# Minibinder designs against a Cyanophyceae DUF7221 domain-containing protein

Target sequence: MVSVNRLLDRRSSFPINEWIMDSGAFTRITSRRGHLSAKKYASEIKRWKTNGKLLAAVTQDYMCEEVALLATGLSVADHQRLTIKRYDRLLDLIGGEVYLMPVVQGYEISEYLQHLESWGDRLSLNQWVGVGSICKRNYRPALVEAILIAIKTARPDLKLHGFGLKKTALANPLIWDLLYSADSQAHGLLPIGRRSGKKYYGANDPNKAIEYAQSLFPPTEHSIFYQNHGE

Starting binder: MDEFEILEEAPEFALRYLRRNPERRAEVLEQKKRGAYEYLIRRIERHRSYYSPEGVELYRRLFRELFEELEEDVERE

Predicted starting complex, target first:
Amino acid sequence: MVSVNRLLDRRSSFPINEWIMDSGAFTRITSRRGHLSAKKYASEIKRWKTNGKLLAAVTQDYMCEEVALLATGLSVADHQRLTIKRYDRLLDLIGGEVYLMPVVQGYEISEYLQHLESWGDRLSLNQWVGVGSICKRNYRPALVEAILIAIKTARPDLKLHGFGLKKTALANPLIWDLLYSADSQAHGLLPIGRRSGKKYYGANDPNKAIEYAQSLFPPTEHSIFYQNHGE
Amino acid sequence: MDEFEILEEAPEFALRYLRRNPERRAEVLEQKKRGAYEYLIRRIERHRSYYSPEGVELYRRLFRELFEELEEDVERE
């Protein structure tokens, strides 16, 4: 997944196969800079839609982690409403040219289900949707598991994308099986290090983020299959 | 809240959602018919280093109770 923030000043195409454009929501909200205008983000989506195979652009969501709520001074319910409002605006502007990924937001399990209800019929059968505000819970996989179980039990048809999940959370068999797709660095943290003479590129490197996401989940197969390491 | 309490709440919140959105129940019951939930239980059972027998039986009970409640609701309507 490649952040639009990394693409704003870029003038030339880049080598990539299948990829997802991220809105850069975490960085923009927590830094208090706010989202790009819906018009600007829509124009970036259209500008890059022919570079490689752009599978989706993620809506400009409002995550519900405490750091994000403190940055906006708003409630979870406010973030949920703003997320849907921004989605409706972007959907109008993009006009179906690129798949716009909705994001189910919350923090507590009940809040994710409240947001799912608010999304309503916008979420078609078998739609590919993101699950937000889970990236800070990688060391508490039972919380992620419970959220995914609640959503998949309510809407078992949805193909779920997990933002910012680390290998330790994805090693959880149920998390792996309940997700259609995932990425490791939706919030833009870079693992710093050089190993074996190669540069190590974190989630802010668009090519490496796409490679990581694609290596976890084959596009045509069921992405919830567990990788059986050392069982 | 401990991990078992967290896991027990997930089906309960889903049931509340389905009660408020009864048009969604048909797809849930269809996925049950296709064995989607049995598949998840089998996956959990195969990972004994991650899930205890008690945890597996918790999930079996929670899904069984969920579907009993859901089917009763459908019959009542």

All structures were computer-generated, and binding effects were predicted from them rather than measured.

Design 1. The swap F13->T replaced a ring in binder helix 1 that lay against target I109 and S110. It was likely a major setback relative to the parent sequence, the best binder so far. No reliable pose emerged; threonine may have been too small and polar to cover this patch.

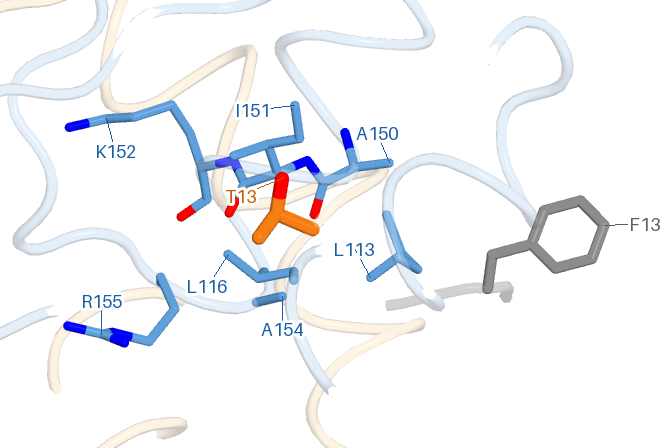
F13->T overlaid on the parent pose (old side chain gray, new orange), with target residues including L113, L116 and A154 in blue. Dashes in these pictures mark polar contacts in a single prediction; a bond that most other predictions lack is treated as absent in the text.

Design 2. I6->L altered a helix 1 residue touching target L143. Compared with the parent sequence, it was predicted to reduce affinity sharply. The binder could not be placed with confidence, leaving the cost of so conservative a swap unexplained.

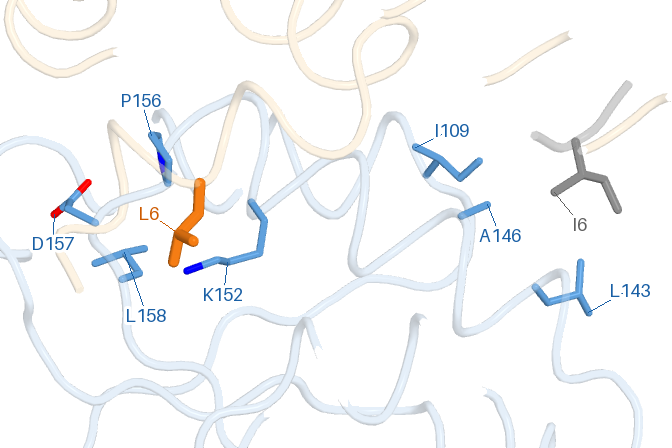
I6->L overlaid on the parent pose, with target I109, L143 and A146.

Design 3. V28->L enlarged a helix 2 residue resting on target P156. When it was introduced, modelled binding was greatly weakened. No dependable pose was found, perhaps because leucine needed more room than the site allowed.

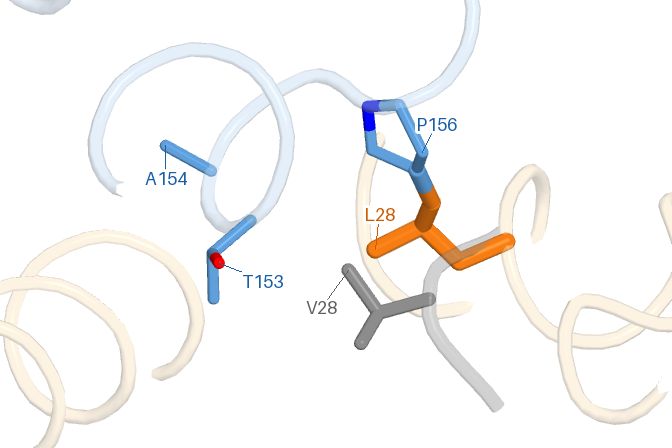
V28->L with target T153, A154 and P156.

Design 4. F13->L put an aliphatic side chain in place of the ring beside target I109 and S110. The swap severely compromised predicted affinity. The pose was uncertain, but with both leucine and threonine disfavored, the ring's size or flat shape probably mattered.

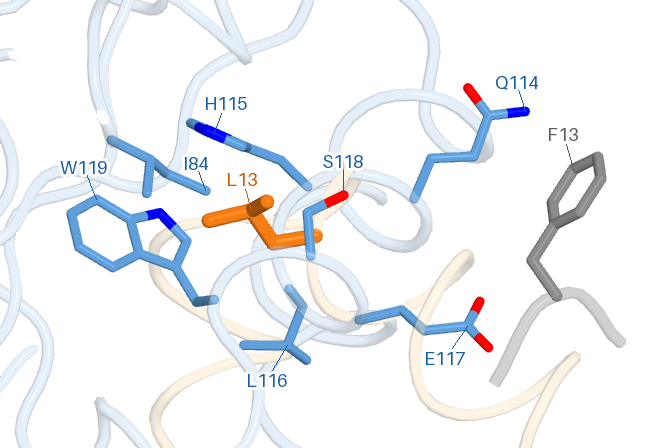
F13->L overlaid on the parent pose, with target Q114, L116 and E117.

Design 5. P11->F replaced a helix 1 proline that had no consistent target contact. Predicted binding was greatly improved, and this became the parent sequence. F11 settled against target I149 and the binder shifted, with A10 reaching target I109 as F13 left it. Both the added hydrophobic contact and the removal of a helix-disrupting proline may have helped.

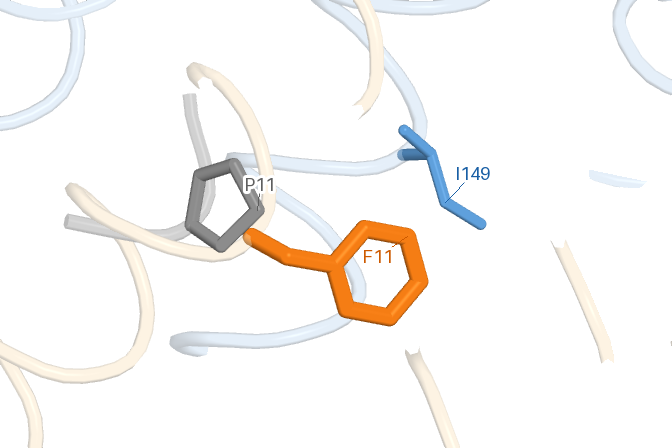
P11->F with target I149.

Design 6. Y39->R changed a helix 3 residue that grazed target D177. It was likely a wash and was not kept. Although binder R24 regained a salt bridge with target D121, R39 found no steady partner, suggesting that a nearby opposite charge was not enough.

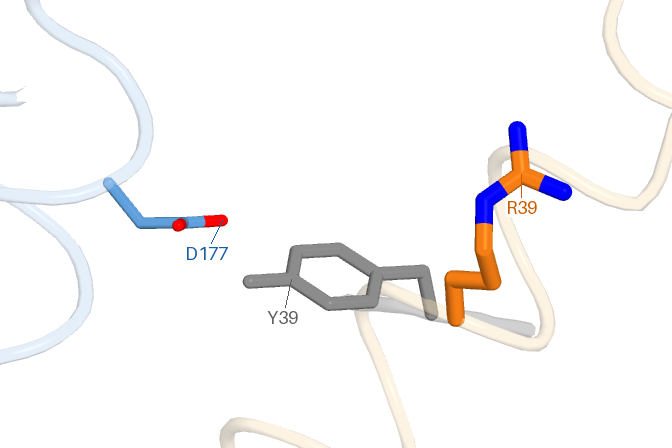
Y39->R with target D177.

Design 7. L18->Y altered the helix 1 leucine lying on target A154. Compared with the parent sequence, it was predicted to reduce affinity greatly. No trustworthy pose resulted; the long, rigid tyrosine may have crowded the target helix.

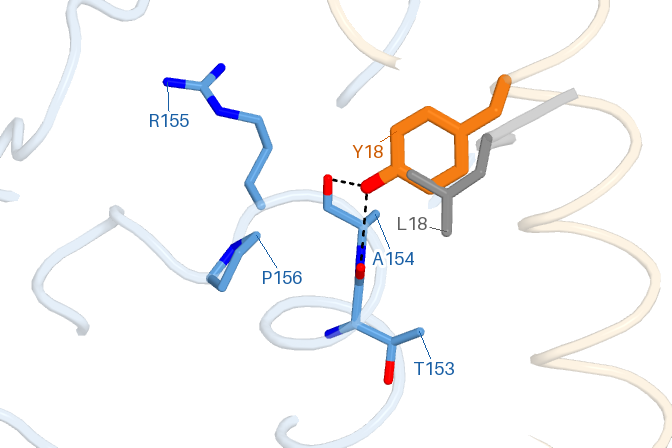
L18->Y with target T153, A154, R155 and P156.

Design 8. V28->T exchanged a methyl group for a hydroxyl at the contact with target P156. When it was introduced, computed binding was much weaker. The binder's placement was unresolved. Since threonine resembles valine in shape, polarity at a nonpolar contact was the likelier cause.

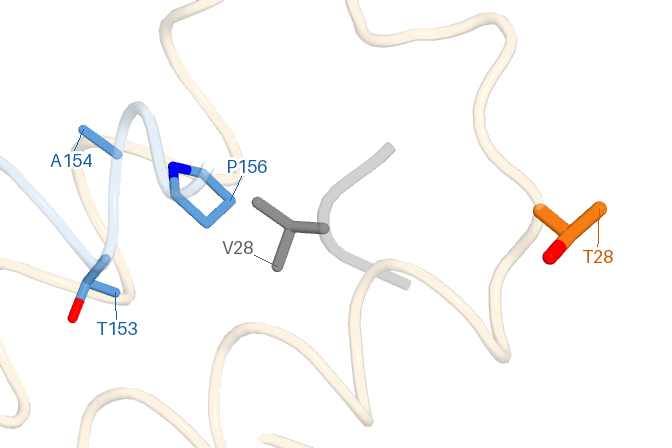
V28->T overlaid on the parent pose, with target T153, A154 and P156.

Design 9. R24->W replaced a helix 2 arginine that lay against the likewise positive target R155. The swap boosted predicted affinity and joined the parent sequence. In a shifted pose, W24 touched target L125, R155 and D157, and binder A14 reached target A154. Tryptophan plausibly relieved the repulsion while offering these loop residues a broad surface.

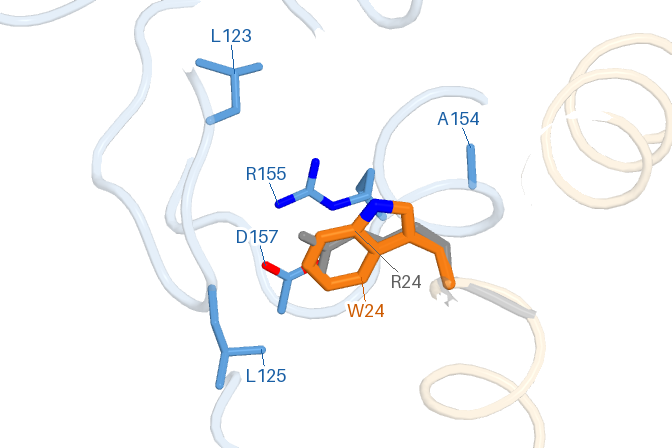
R24->W with target L125, R155 and D157, the old binder overlaid on the new pose.

Design 10. H47->N changed a binder loop residue leaning on target P173. Predicted binding was preserved, and the parent sequence stayed as it was. The pose moved, but N47 still met P173, so this contact apparently did not require a ring.

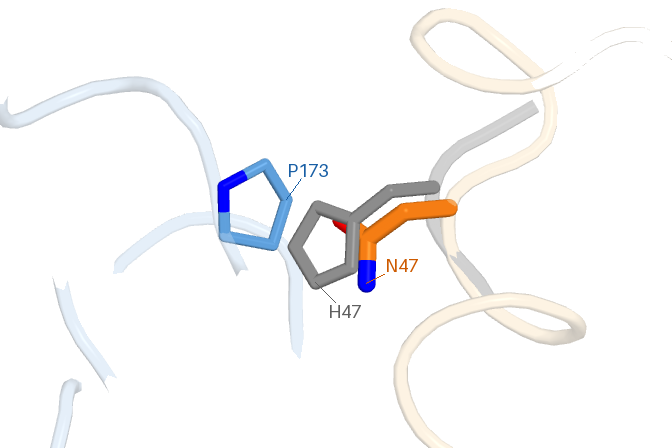
H47->N with target P173, the old binder overlaid on the new pose.

Design 11. Y17->E replaced the helix 1 tyrosine spanning target L113, L116, E117, A154 and R155. It was likely a severe setback. E17 held no steady contact, and the binder shifted, losing packing at A10, R20 and W24. Glutamate probably could not fill this partly hydrophobic site and may have been repelled by target E117.

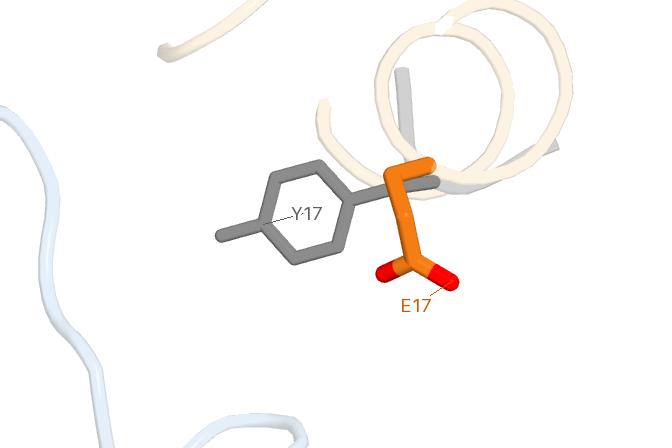
Y17->E, the old binder overlaid on the new pose, with no target residues drawn.

Design 12. F13->S/Y17->N replaced two helix 1 rings, F13 on target S110 and L113, and Y17 in its site around target L116 and A154. Compared with the parent sequence, the pair was predicted to reduce affinity substantially. S13 only skimmed the target, while N17 touched target L113 and hydrogen-bonded to its backbone. That bond seemingly could not replace the aromatic packing, though neither swap was isolated.

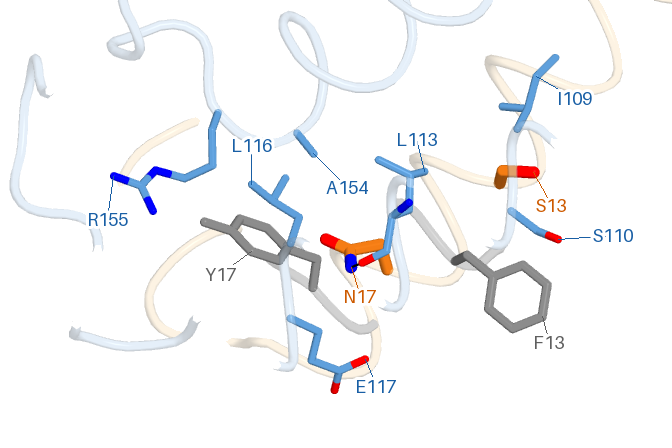
F13->S/Y17->N with target S110, L113, L116, E117 and A154.

Design 13. Y51->L altered a binder loop tyrosine that hydrogen-bonded to target E145 and N172 and lay against P173 and L174. When it was introduced, modelled binding was sharply weakened. The pose shifted, and L51 touched target I149 instead. Leucine's side chain cannot form hydrogen bonds, and losing both hydroxyl and ring probably unanchored the loop.

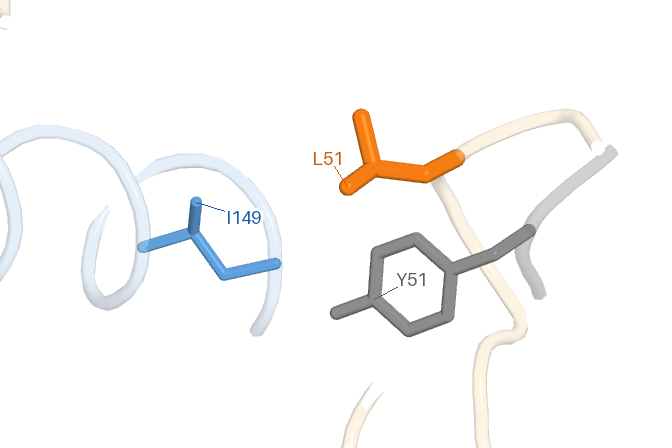
Y51->L with target I149, the old binder overlaid on the new pose.

Design 14. E3->D/I6->L changed the start of helix 1, where E3 touched target A142 and I6 now only brushed target I109, L143 and A146. The pair boosted predicted affinity and was carried forward. In the adjusted pose, D3 kept the A142 contact and formed a salt bridge with target R140, which also hydrogen-bonded to the backbone of binder M1. L6 nestled against target I109 and L143. Because I6->L had fared badly in design 2, its effect probably depended on D3 or on the swaps adopted since; neither change could be credited alone.

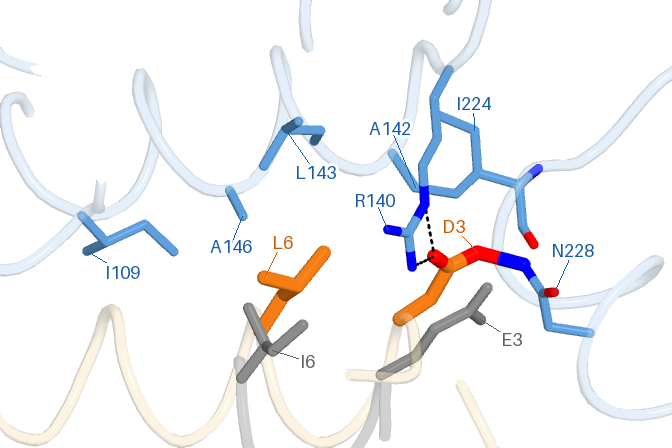
E3->D/I6->L with target I109, R140, A142 and L143.

Design 15. L7->R/V28->A changed a helix 1 leucine in glancing contact with target A146 and the valine on target P156. Predicted binding was essentially unchanged, and neither swap was kept. R7 formed a salt bridge with target E145, while A28 scarcely reached target T153 and P156. A gain may have offset a loss, or both swaps may have mattered little.

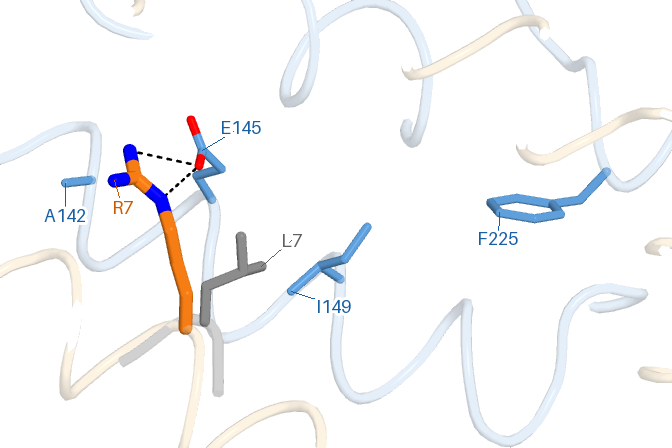
L7->R with target A142, E145, I149 and F225.

Design 16. E27->Y replaced a helix 2 glutamate that lightly touched target L125 and P156. It was likely a wash, and the parent sequence was retained. Y27 lay against target L125, P156 and D157, but the pose shifted and binder Q31 left P156, so the swap may simply have traded contacts.

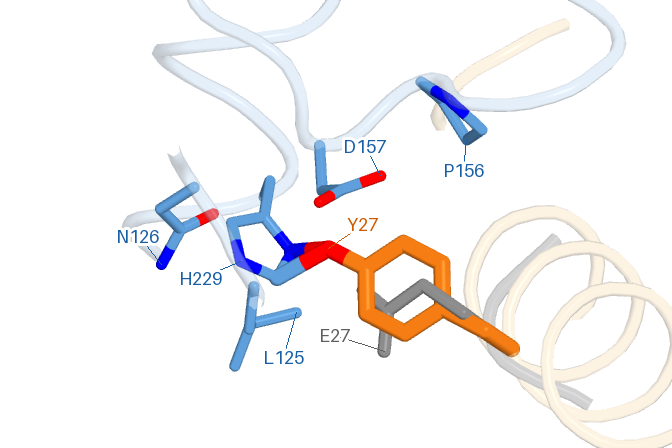
E27->Y with target L125, P156 and D157.

Design 17. Y39->R was tried again, with Y39 now lacking any steady target contact. Compared with the parent sequence, it was predicted to preserve affinity, and it was not adopted. R39 again found no lasting partner, consistent with a position at the edge of the interface.

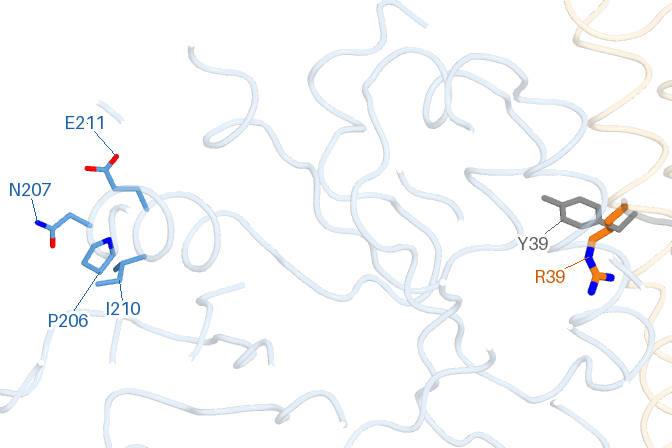
Y39->R with target P206, N207, I210 and E211.

Design 14 was the best overall, carrying E3->D/I6->L/P11->F/R24->W, and was predicted to bind far better than the starting binder.

Final binder: MDDFELLEEAFEFALRYLRRNPEWRAEVLEQKKRGAYEYLIRRIERHRSYYSPEGVELYRRLFRELFEELEEDVERE

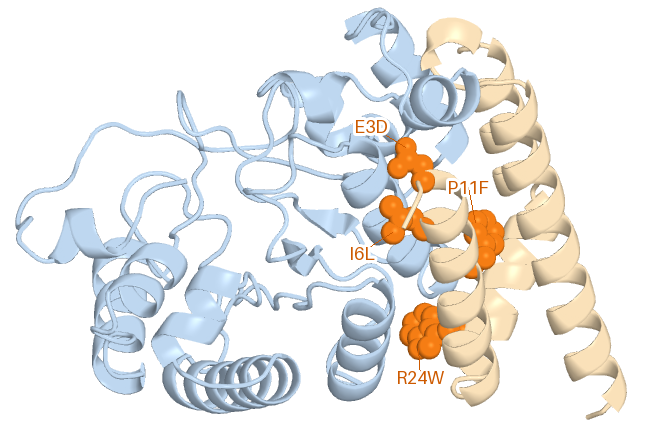
The final complex, with the target pale blue, the binder pale orange and the side chains from E3->D/I6->L/P11->F/R24->W as orange spheres.

The predictions favored an aromatic face on binder helix 1: F11 on target I149 and T153, F13 on target S110 and L113, and Y17 reaching across target L113, L116, E117, A154 and R155. They also favored binder W24 over a positive charge beside target R155, and binder Y51 hydrogen-bonding to target E145 and N172. Acidic D3 near target R140 and hydrophobic L6 on target I109 and L143 were favored as a pair. Binder L40, I44 and Y59 covered target L174, and binder R43 paired with target D177, but these positions were never varied.

The changes to avoid, by these predictions, were removing the rings at binder positions 13, 17 and 51, placing tyrosine at 18, and using a larger or polar residue in place of V28. The swaps tried at 27, 39 and 47 made little computed difference.